A tyrosine on a loop of ribosome-binding factor A, from Bacillota, stood out in the site studied here, because a run of side chains from a 92-residue minibinder gathered around it. All structures described were models of the two proteins together, and every outcome was predicted from them rather than measured.

Target sequence: MASVRYDRINEEIKKALSEIVREMKDPRISPMTTIMLVEATNDLKLAKVRVSVYDKDDSVRKETVAQLNRAEGFIARELGRRIDIRRIPTLKFTLDDSIEYSVHISEIINKLQTERAQLDANRNNAEEDKENTQNED

Starting binder sequence: SYIEELKNIFANLVEEAEKREKFSDAQLKFIDDAKEALDLLAEASEEVKKDLLKAVKEIVEKAKKSGDYLHALLEAAHIILEVLEEFEKANQ

In silico complex, binder last:
């Protein structure tokens, strides 16, 4: 049962951060925020934290990350109370803005919108024909 | 059927995420809304259902590699709800 020490530390930090963020109940932090990746330096002075925010509103995504960074001192103190590590790193939160996710959604949405446009065109033509016939009188 | 397969995969995602992390009340509502959306999407075309299943399967495969099942669950729920929103617009 060999383990990589660095991977375990990053995973422990990730788990603790996920709990801390969820418990903060800060209205400027979206409840649909997940911690994606934690990369702490070997000396534990810094940990880069990538987050995903599942909200359509870009301003909500940006405000979430801004608020996490504003609250860094509080979050780092909570981290220190929950896990036993040599040093509590300074946390730097960045938004994970995956293009792959957007492409999948766009493909499905395009198919649905194409189906809608065809149905609307067919219905409007049928309704026009009926109206013209009745109005001829 | 594609919808029954989707429901099974989504339920497995919920189970895997629950083993690892607690859900907030907002997350629970989001998950429940996605479950209801799958019931409603039974009326979507087979092509839409197939494409949705493909997208969710890719999310699951990423979760198996990363171990991040909460992220996968929320991503899948988000996609399901967006697809339902567009399906409802297309059908009124």
């Amino acid at each position: 049962m060999a383990s990589v020490r660095y991977d375990r530390i990053n995973e422990e930090i990730k788990k603790a951060l996920s709990e801390i963020v969820r418990e903060m109940k800060d209205p400027r932090i979206s409840p649909m925020t997940t911690i994606m990746l934690v990369e702490a330096t070997n000396d534990l002075k810094l940990a880069k934290v990538r987050v995903s925010v599942y909200d359509k509103d870009d301003s909500v995504r940006k405000e979430t990350v801004a608020q996490l960074n504003r609250a860094e001192g509080f979050i780092a103190r909570e981290l220190g109370r929950r896990i036993d590590i040599r040093r509590i790193p300074t946390l730097k939160f960045t938004l994970d803005d995956s293009i792959e996710y957007s492409v999948h959604i766009s493909e499905i949405i395009n198919k649905l919108q194409t189906e809608r446009a065809q149905l609307d065109a067919n219905r409007n033509n049928a309704e026009e024909d009926k109206e013209n016939t009745q109005n001829e009188d | 059927s594609y919808i029954e397969e989707l429901k099974n995969i989504f339920a497995n995602l919920v189970e895997e995420a629950e083993k690892r992390e607690k859900f907030s009340d907002a997350q629970l509502k989001f998950i429940d809304d996605a479950k209801e959306a799958l019931d409603l999407l039974a009326e979507a075309s087979e092509e839409v259902k197939k494409d949705l299943l493909k997208a969710v399967k890719e999310i699951v495969e990423k979760a198996k590699k990363s171990g991040d099942y909460l992220h996968a669950l929320l991503e899948a729920a988000h996609i399901i709800l967006e697809v339902l929103e567009e399906f409802e617009k297309a059908n009124q």

That tyrosine, the target's Y54, met H71, L74, E75 and H78 on the binder's fourth helix, which continued along the target's Y101, I105, I108, I109 and L112. The binder's third helix faced the target's H104 and K111, and its second met P31 and M32. Each mutant was made from, and compared with, the best design so far, called the parent.

Changing S to K at position 45 and V to H at position 48 made no appreciable difference in silico. The loop lysine formed a salt bridge with the target's E115, while the histidine in helix 3 hydrogen-bonded to E115 and rested on L112, which valine had only grazed. Despite these additions, the parent was kept.

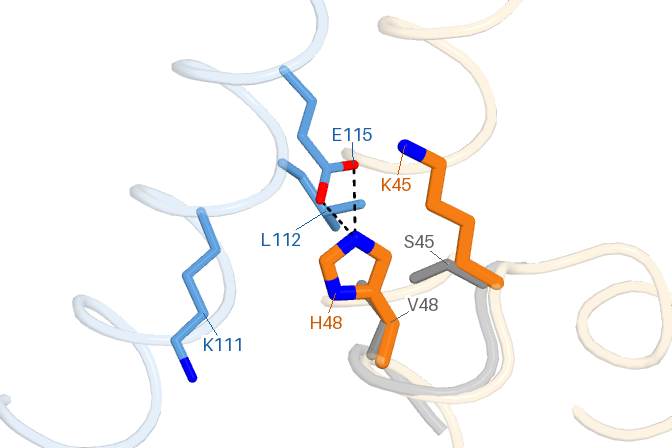
Binder changes S to K at position 45 and V to H at position 48, with old side chains gray, new ones orange, and the target's K111, L112 and E115 blue. Throughout, dashed lines are the polar contacts of just the one model drawn; the text goes by what most predictions agree on, which may be fewer bonds.

The mutant with F to R at position 23 and Q to V at position 92 was expected neither to help nor to hurt, and was set aside. Loop position 23 had no lasting contact with either side chain, and position 92 lost only a faint touch on the target's R116.

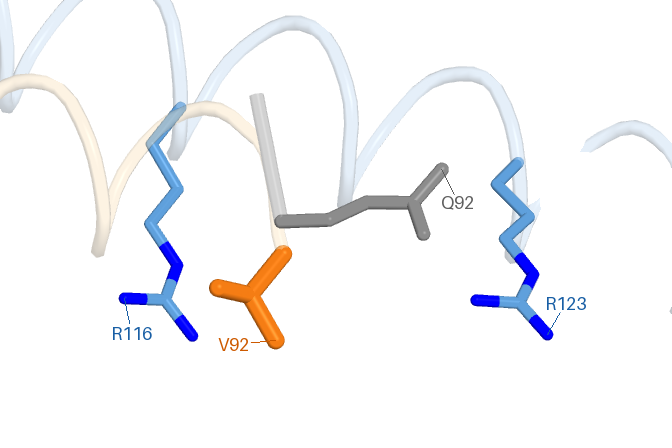
Q to V at binder position 92, with the target's R116 and R123.

Together, H to L at position 71 and E to Y at position 75 underperformed in silico and were dropped. Both original residues had lain against the target's Y54, the histidine also hydrogen-bonding to it and touching M36. The mutant could not be placed reliably on the target, so its contacts offered no explanation.

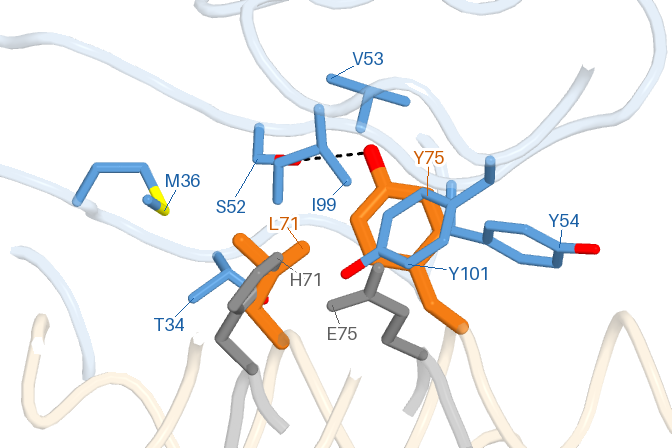
H to L at binder position 71 and E to Y at position 75, with the target's M36, Y54 and Y101.

E to N at position 75 with E to G at position 86 came out level with the parent, which stayed. Asparagine kept the contact with the target's Y54 and added Y101, whereas glycine gave up most of the packing on I109 and L112. A gain and a loss along helix 4 may have cancelled.

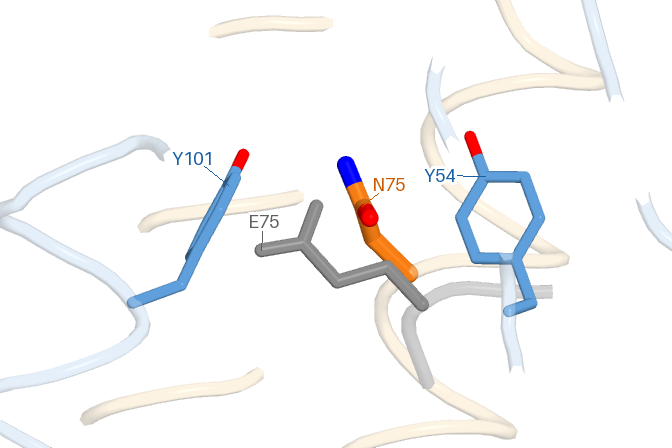
E to N at binder position 75, with the target's Y54 and Y101.

On its own, E to S at position 47 left the prediction about the same and was not adopted. This helix 3 residue traded a salt bridge with the target's K111 for a hydrogen bond and packing against the same lysine, suggesting that its charge was dispensable.

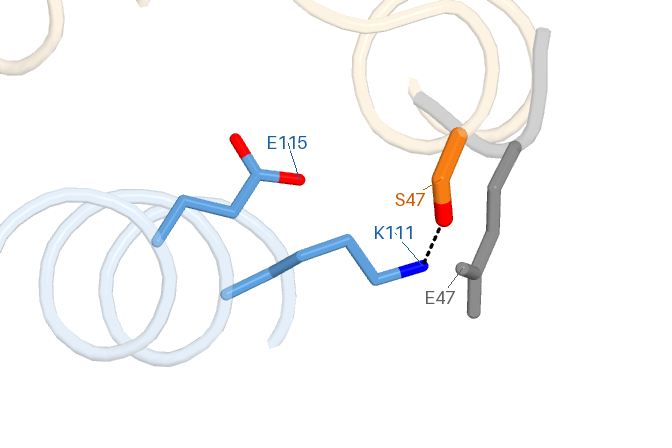
E to S at binder position 47, with the target's K111 and E115.

H to D at position 71 was expected to help, and this mutant became the parent. Where histidine had engaged the target's M36 and Y54, aspartate lay against T34 and formed a salt bridge with R22. Pairing a short acid with that arginine plausibly drove the gain, although the surroundings shifted too: the binder's F30 reached the target's Y54, and the binder's D68 lost its salt bridge to K14.

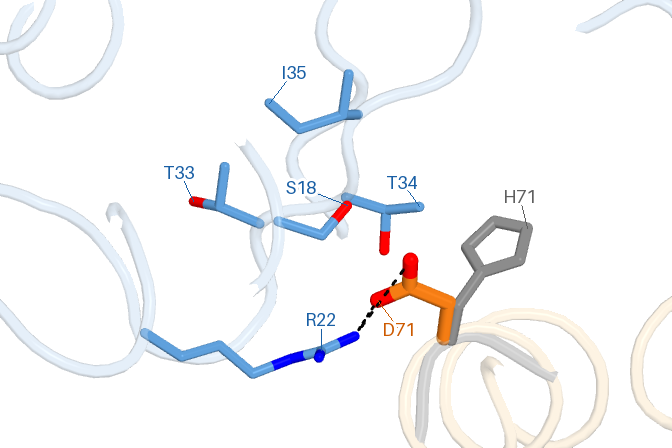
H to D at binder position 71, with the old binder laid onto the new pose beside the target's S18, R22 and T34.

A mutant combining A to G at position 26 and L to I at position 52 underperformed in silico and was discarded. Position 26 made only glancing contact before and after. In helix 3, leucine had packed against the target's I108, which isoleucine scarcely reached. Both replacements also favor helices less than the originals, so either could have contributed.

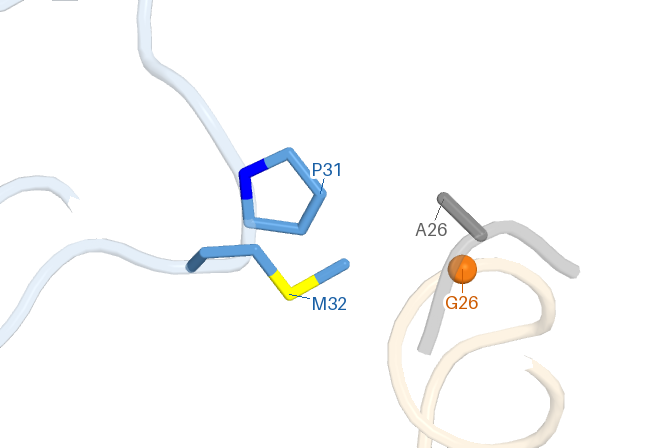
A to G at binder position 26, with the target's P31 and M32.

With H to F at position 78, the mutant outperformed the parent by a wide margin in silico and replaced it. Histidine in this parent had touched only the target's Y54, but phenylalanine spread across Y54, D55 and K56. A somewhat larger, nonpolar ring probably fitted better against the tyrosine and the hydrocarbon stretch of the lysine. The binder's D68 also regained its salt bridge with the target's K14.

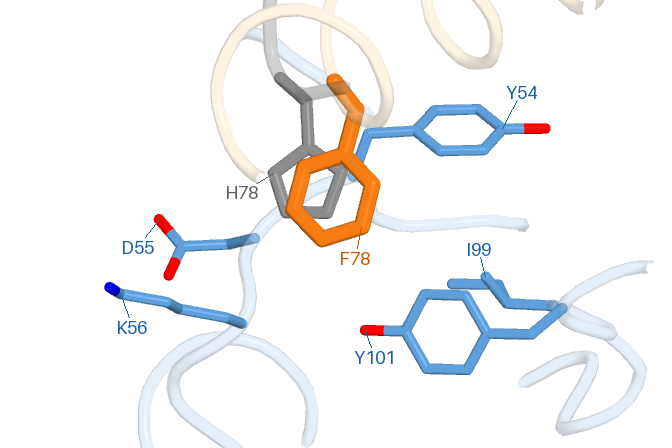
H to F at binder position 78, with the target's Y54, D55, K56 and Y101.

E to S at position 47 and E to Q at position 75 were together expected to help, and both were carried forward. Serine again hydrogen-bonded to the target's K111. Glutamine lay against both Y54 and Y101 of the target, where glutamate had reached only Y54, and a neutral amide should be cheaper to bury than a charge. The serine's earlier neutrality pointed toward glutamine, but that test had used a different parent.

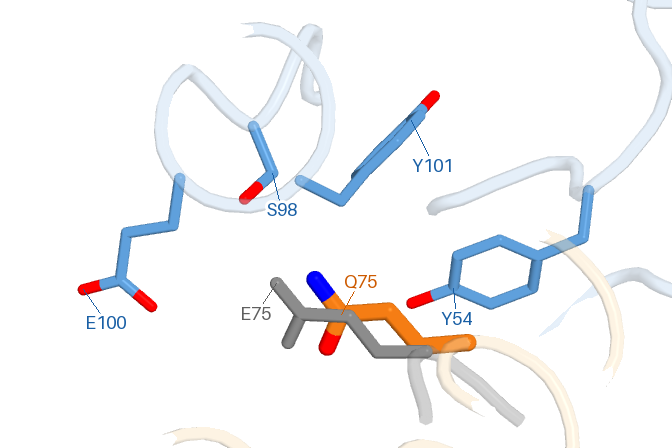
E to Q at binder position 75, with the target's Y54 and Y101.

Pairing A to I at position 26 with D to P at position 51 was expected to hurt, so the parent stood. Isoleucine added the target's M32 to an existing contact with P31. Proline touched the target's I108 but gave up aspartate's salt bridge to K111, and the binder's S47 lost its hydrogen bond to that lysine. Lacking a backbone amide hydrogen, proline may also have disturbed helix 3.

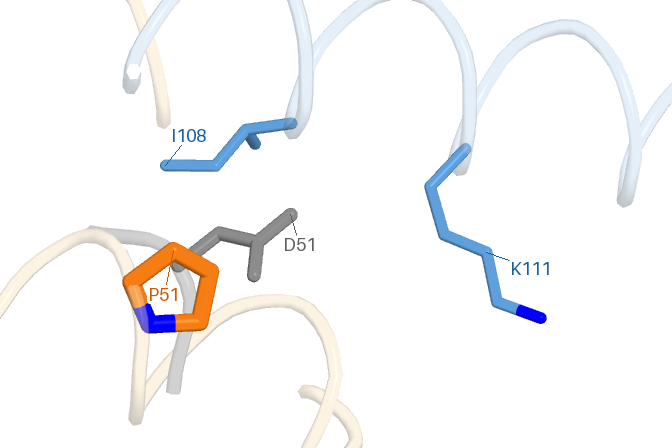
D to P at binder position 51, with the target's I108 and K111.

The change of V to T at position 48 was neutral in silico and was not kept. Threonine, shaped like valine but more polar, stayed on the target's L112 and let go of K111, a loss the interface apparently tolerated.

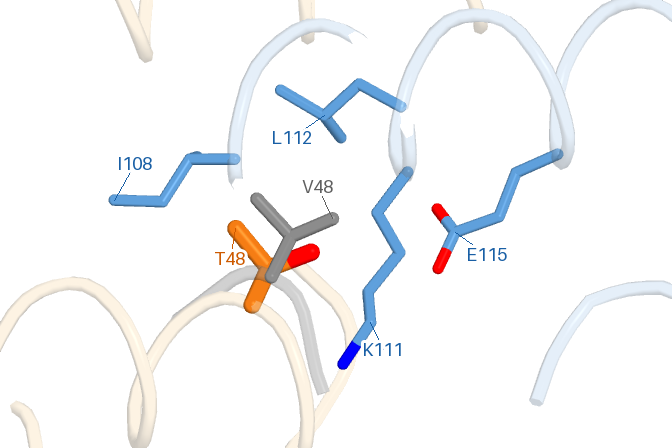
V to T at binder position 48, with the target's K111 and L112.

F to W at position 78 underperformed severely in silico, and phenylalanine stayed. Tryptophan still met the target's Y54, D55, K56 and Y101, but not I105. In helix 3, the binder's L52 and A55 also parted from the target's I108 and H104. The bulky double ring may have wedged the surfaces apart.

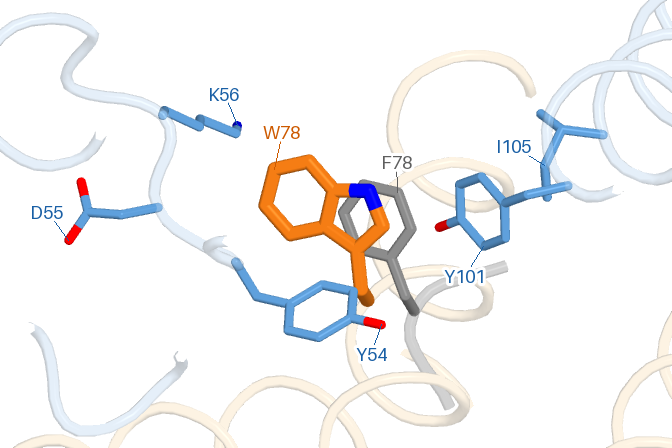
F to W at binder position 78, with the target's Y54, K56, Y101 and I105.

S to G at position 45 plus Q to T at position 75 was expected to hurt greatly and was rejected. Glycine lost serine's hydrogen bond to the target's E115, and threonine kept Y101 but lost Y54. The binder's D71 also left the target's T34, and its Q27 lost a hydrogen bond to the P31 backbone. A short, branched residue at 75 may have unsettled this region, though neither change was tested alone.

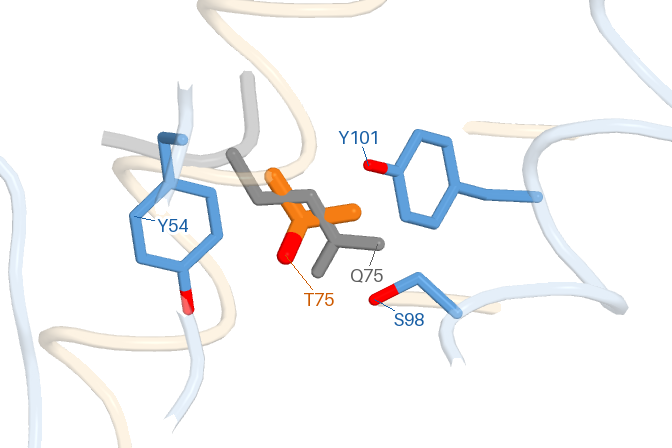
Q to T at binder position 75, with the target's Y54, S98 and Y101.

The mutant carrying A to D at position 26 and F to Y at position 78 roughly tied with the parent and did not displace it. Aspartate sat on the target's P31 as alanine had, and tyrosine kept all of phenylalanine's partners. There seemed to be room at 78 for a hydroxyl, though not for a second ring.

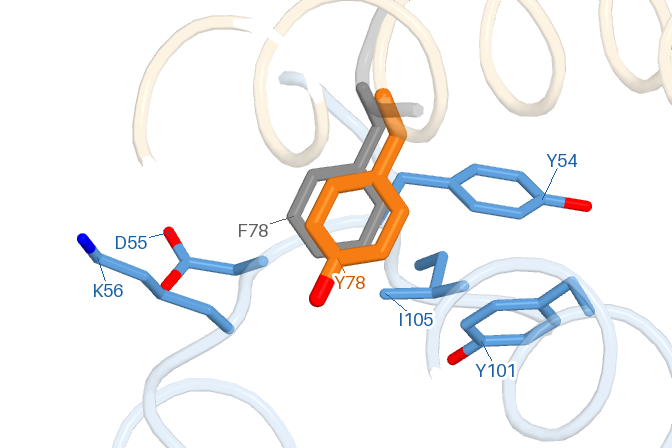
F to Y at binder position 78, with the target's Y54, K56, Y101 and I105.

F to K at position 30 with D to M at position 68 outperformed in silico, giving a new parent. Lysine in helix 2 preserved the packing against the target's M32. In the loop before helix 4, methionine exchanged a salt bridge with the target's K14 for packing on K14 and M36. Its flexible, nonpolar chain may have covered that surface better, but the credit belonged to the pair.

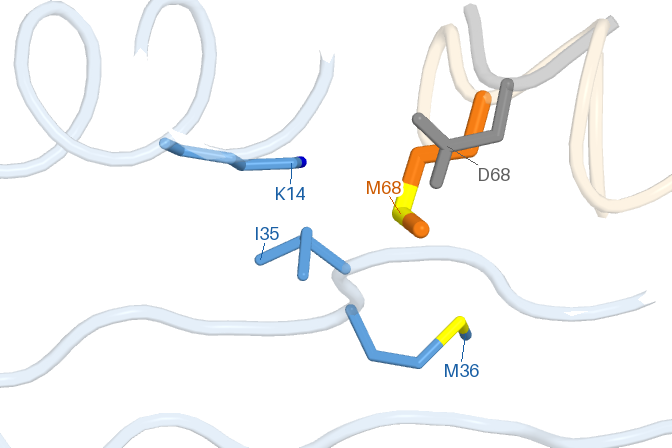
D to M at binder position 68, with the target's K14, I35 and M36.

Changing K to R at position 62 had no clear predicted effect, and lysine was retained. Either positive side chain could reach from helix 3 to form a salt bridge with the target's E100.

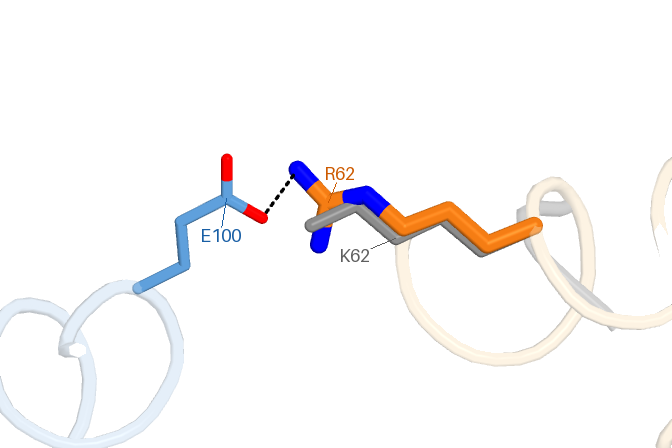
K to R at binder position 62, with the target's E100.

E to K at position 58 performed much like the parent in silico and was passed over. A hydrogen bond from helix 3 to the target's H104 gave way to packing on it, suggesting little preference for either charge here.

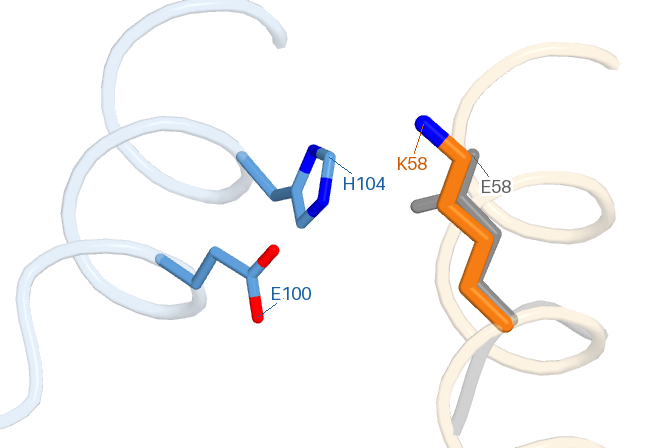
E to K at binder position 58, with the target's E100 and H104.

L to D at position 70 was expected to make little difference, so leucine remained. In helix 4, leucine had only brushed the target's T34, while aspartate formed a salt bridge with R22. The cost of stripping water from the charges may have offset their attraction.

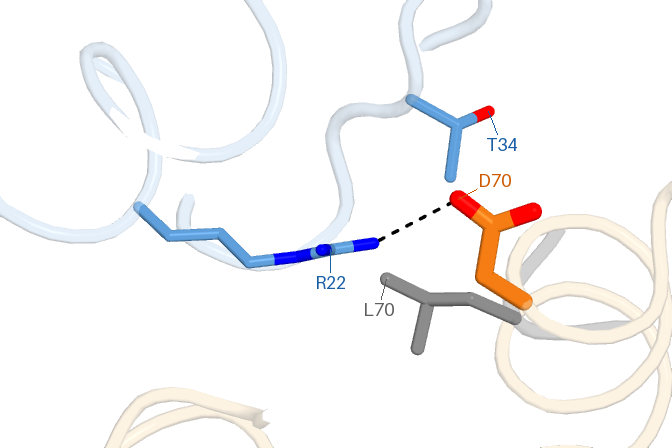
L to D at binder position 70, with the target's R22 and T34.

The best design overall carried K30, S47, M68, D71, Q75 and F78. It far outperformed the starting binder in silico, and its interface was modeled with confidence.

Final binder sequence: SYIEELKNIFANLVEEAEKREKFSDAQLKKIDDAKEALDLLAEASESVKKDLLKAVKEIVEKAKKSGMYLDALLQAAFIILEVLEEFEKANQ

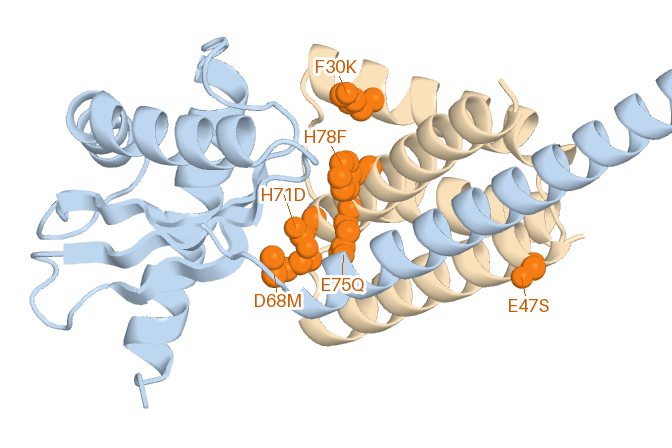
The whole final complex, with the target pale blue, the binder pale orange, and side chains that differ from the start as orange spheres.

The predictions favored, above all, a close fit of the binder's fourth helix around the target's Y54 and Y101. Binder position 78 did best with phenylalanine, and tyrosine appeared to serve as well. Position 71 preferred aspartate to histidine; it first paired with the target's R22, but in the final model hydrogen-bonded to T34 and Y54. Glutamine at 75, touching both tyrosines, and methionine at 68, on the target's K14 and M36, were each favored as part of a pair of changes. Farther along, the binder's nonpolar I79, V83 and F87, never varied, covered the target's I105, I108 and L112, while polar residues at 45, 47 and 51 held its E115 and K111.

The predictions argued against tryptophan at 78 and, less directly, against proline at 51, threonine at 75, glycine at 26 or 45, and changes that loosened position 52 from the target's I108. Leucine at 71 with tyrosine at 75 also fared poorly. New salt bridges from positions 45 and 70 brought no clear gain, so the modeled interface appeared to reward fit around the tyrosines more than extra charge at its edges.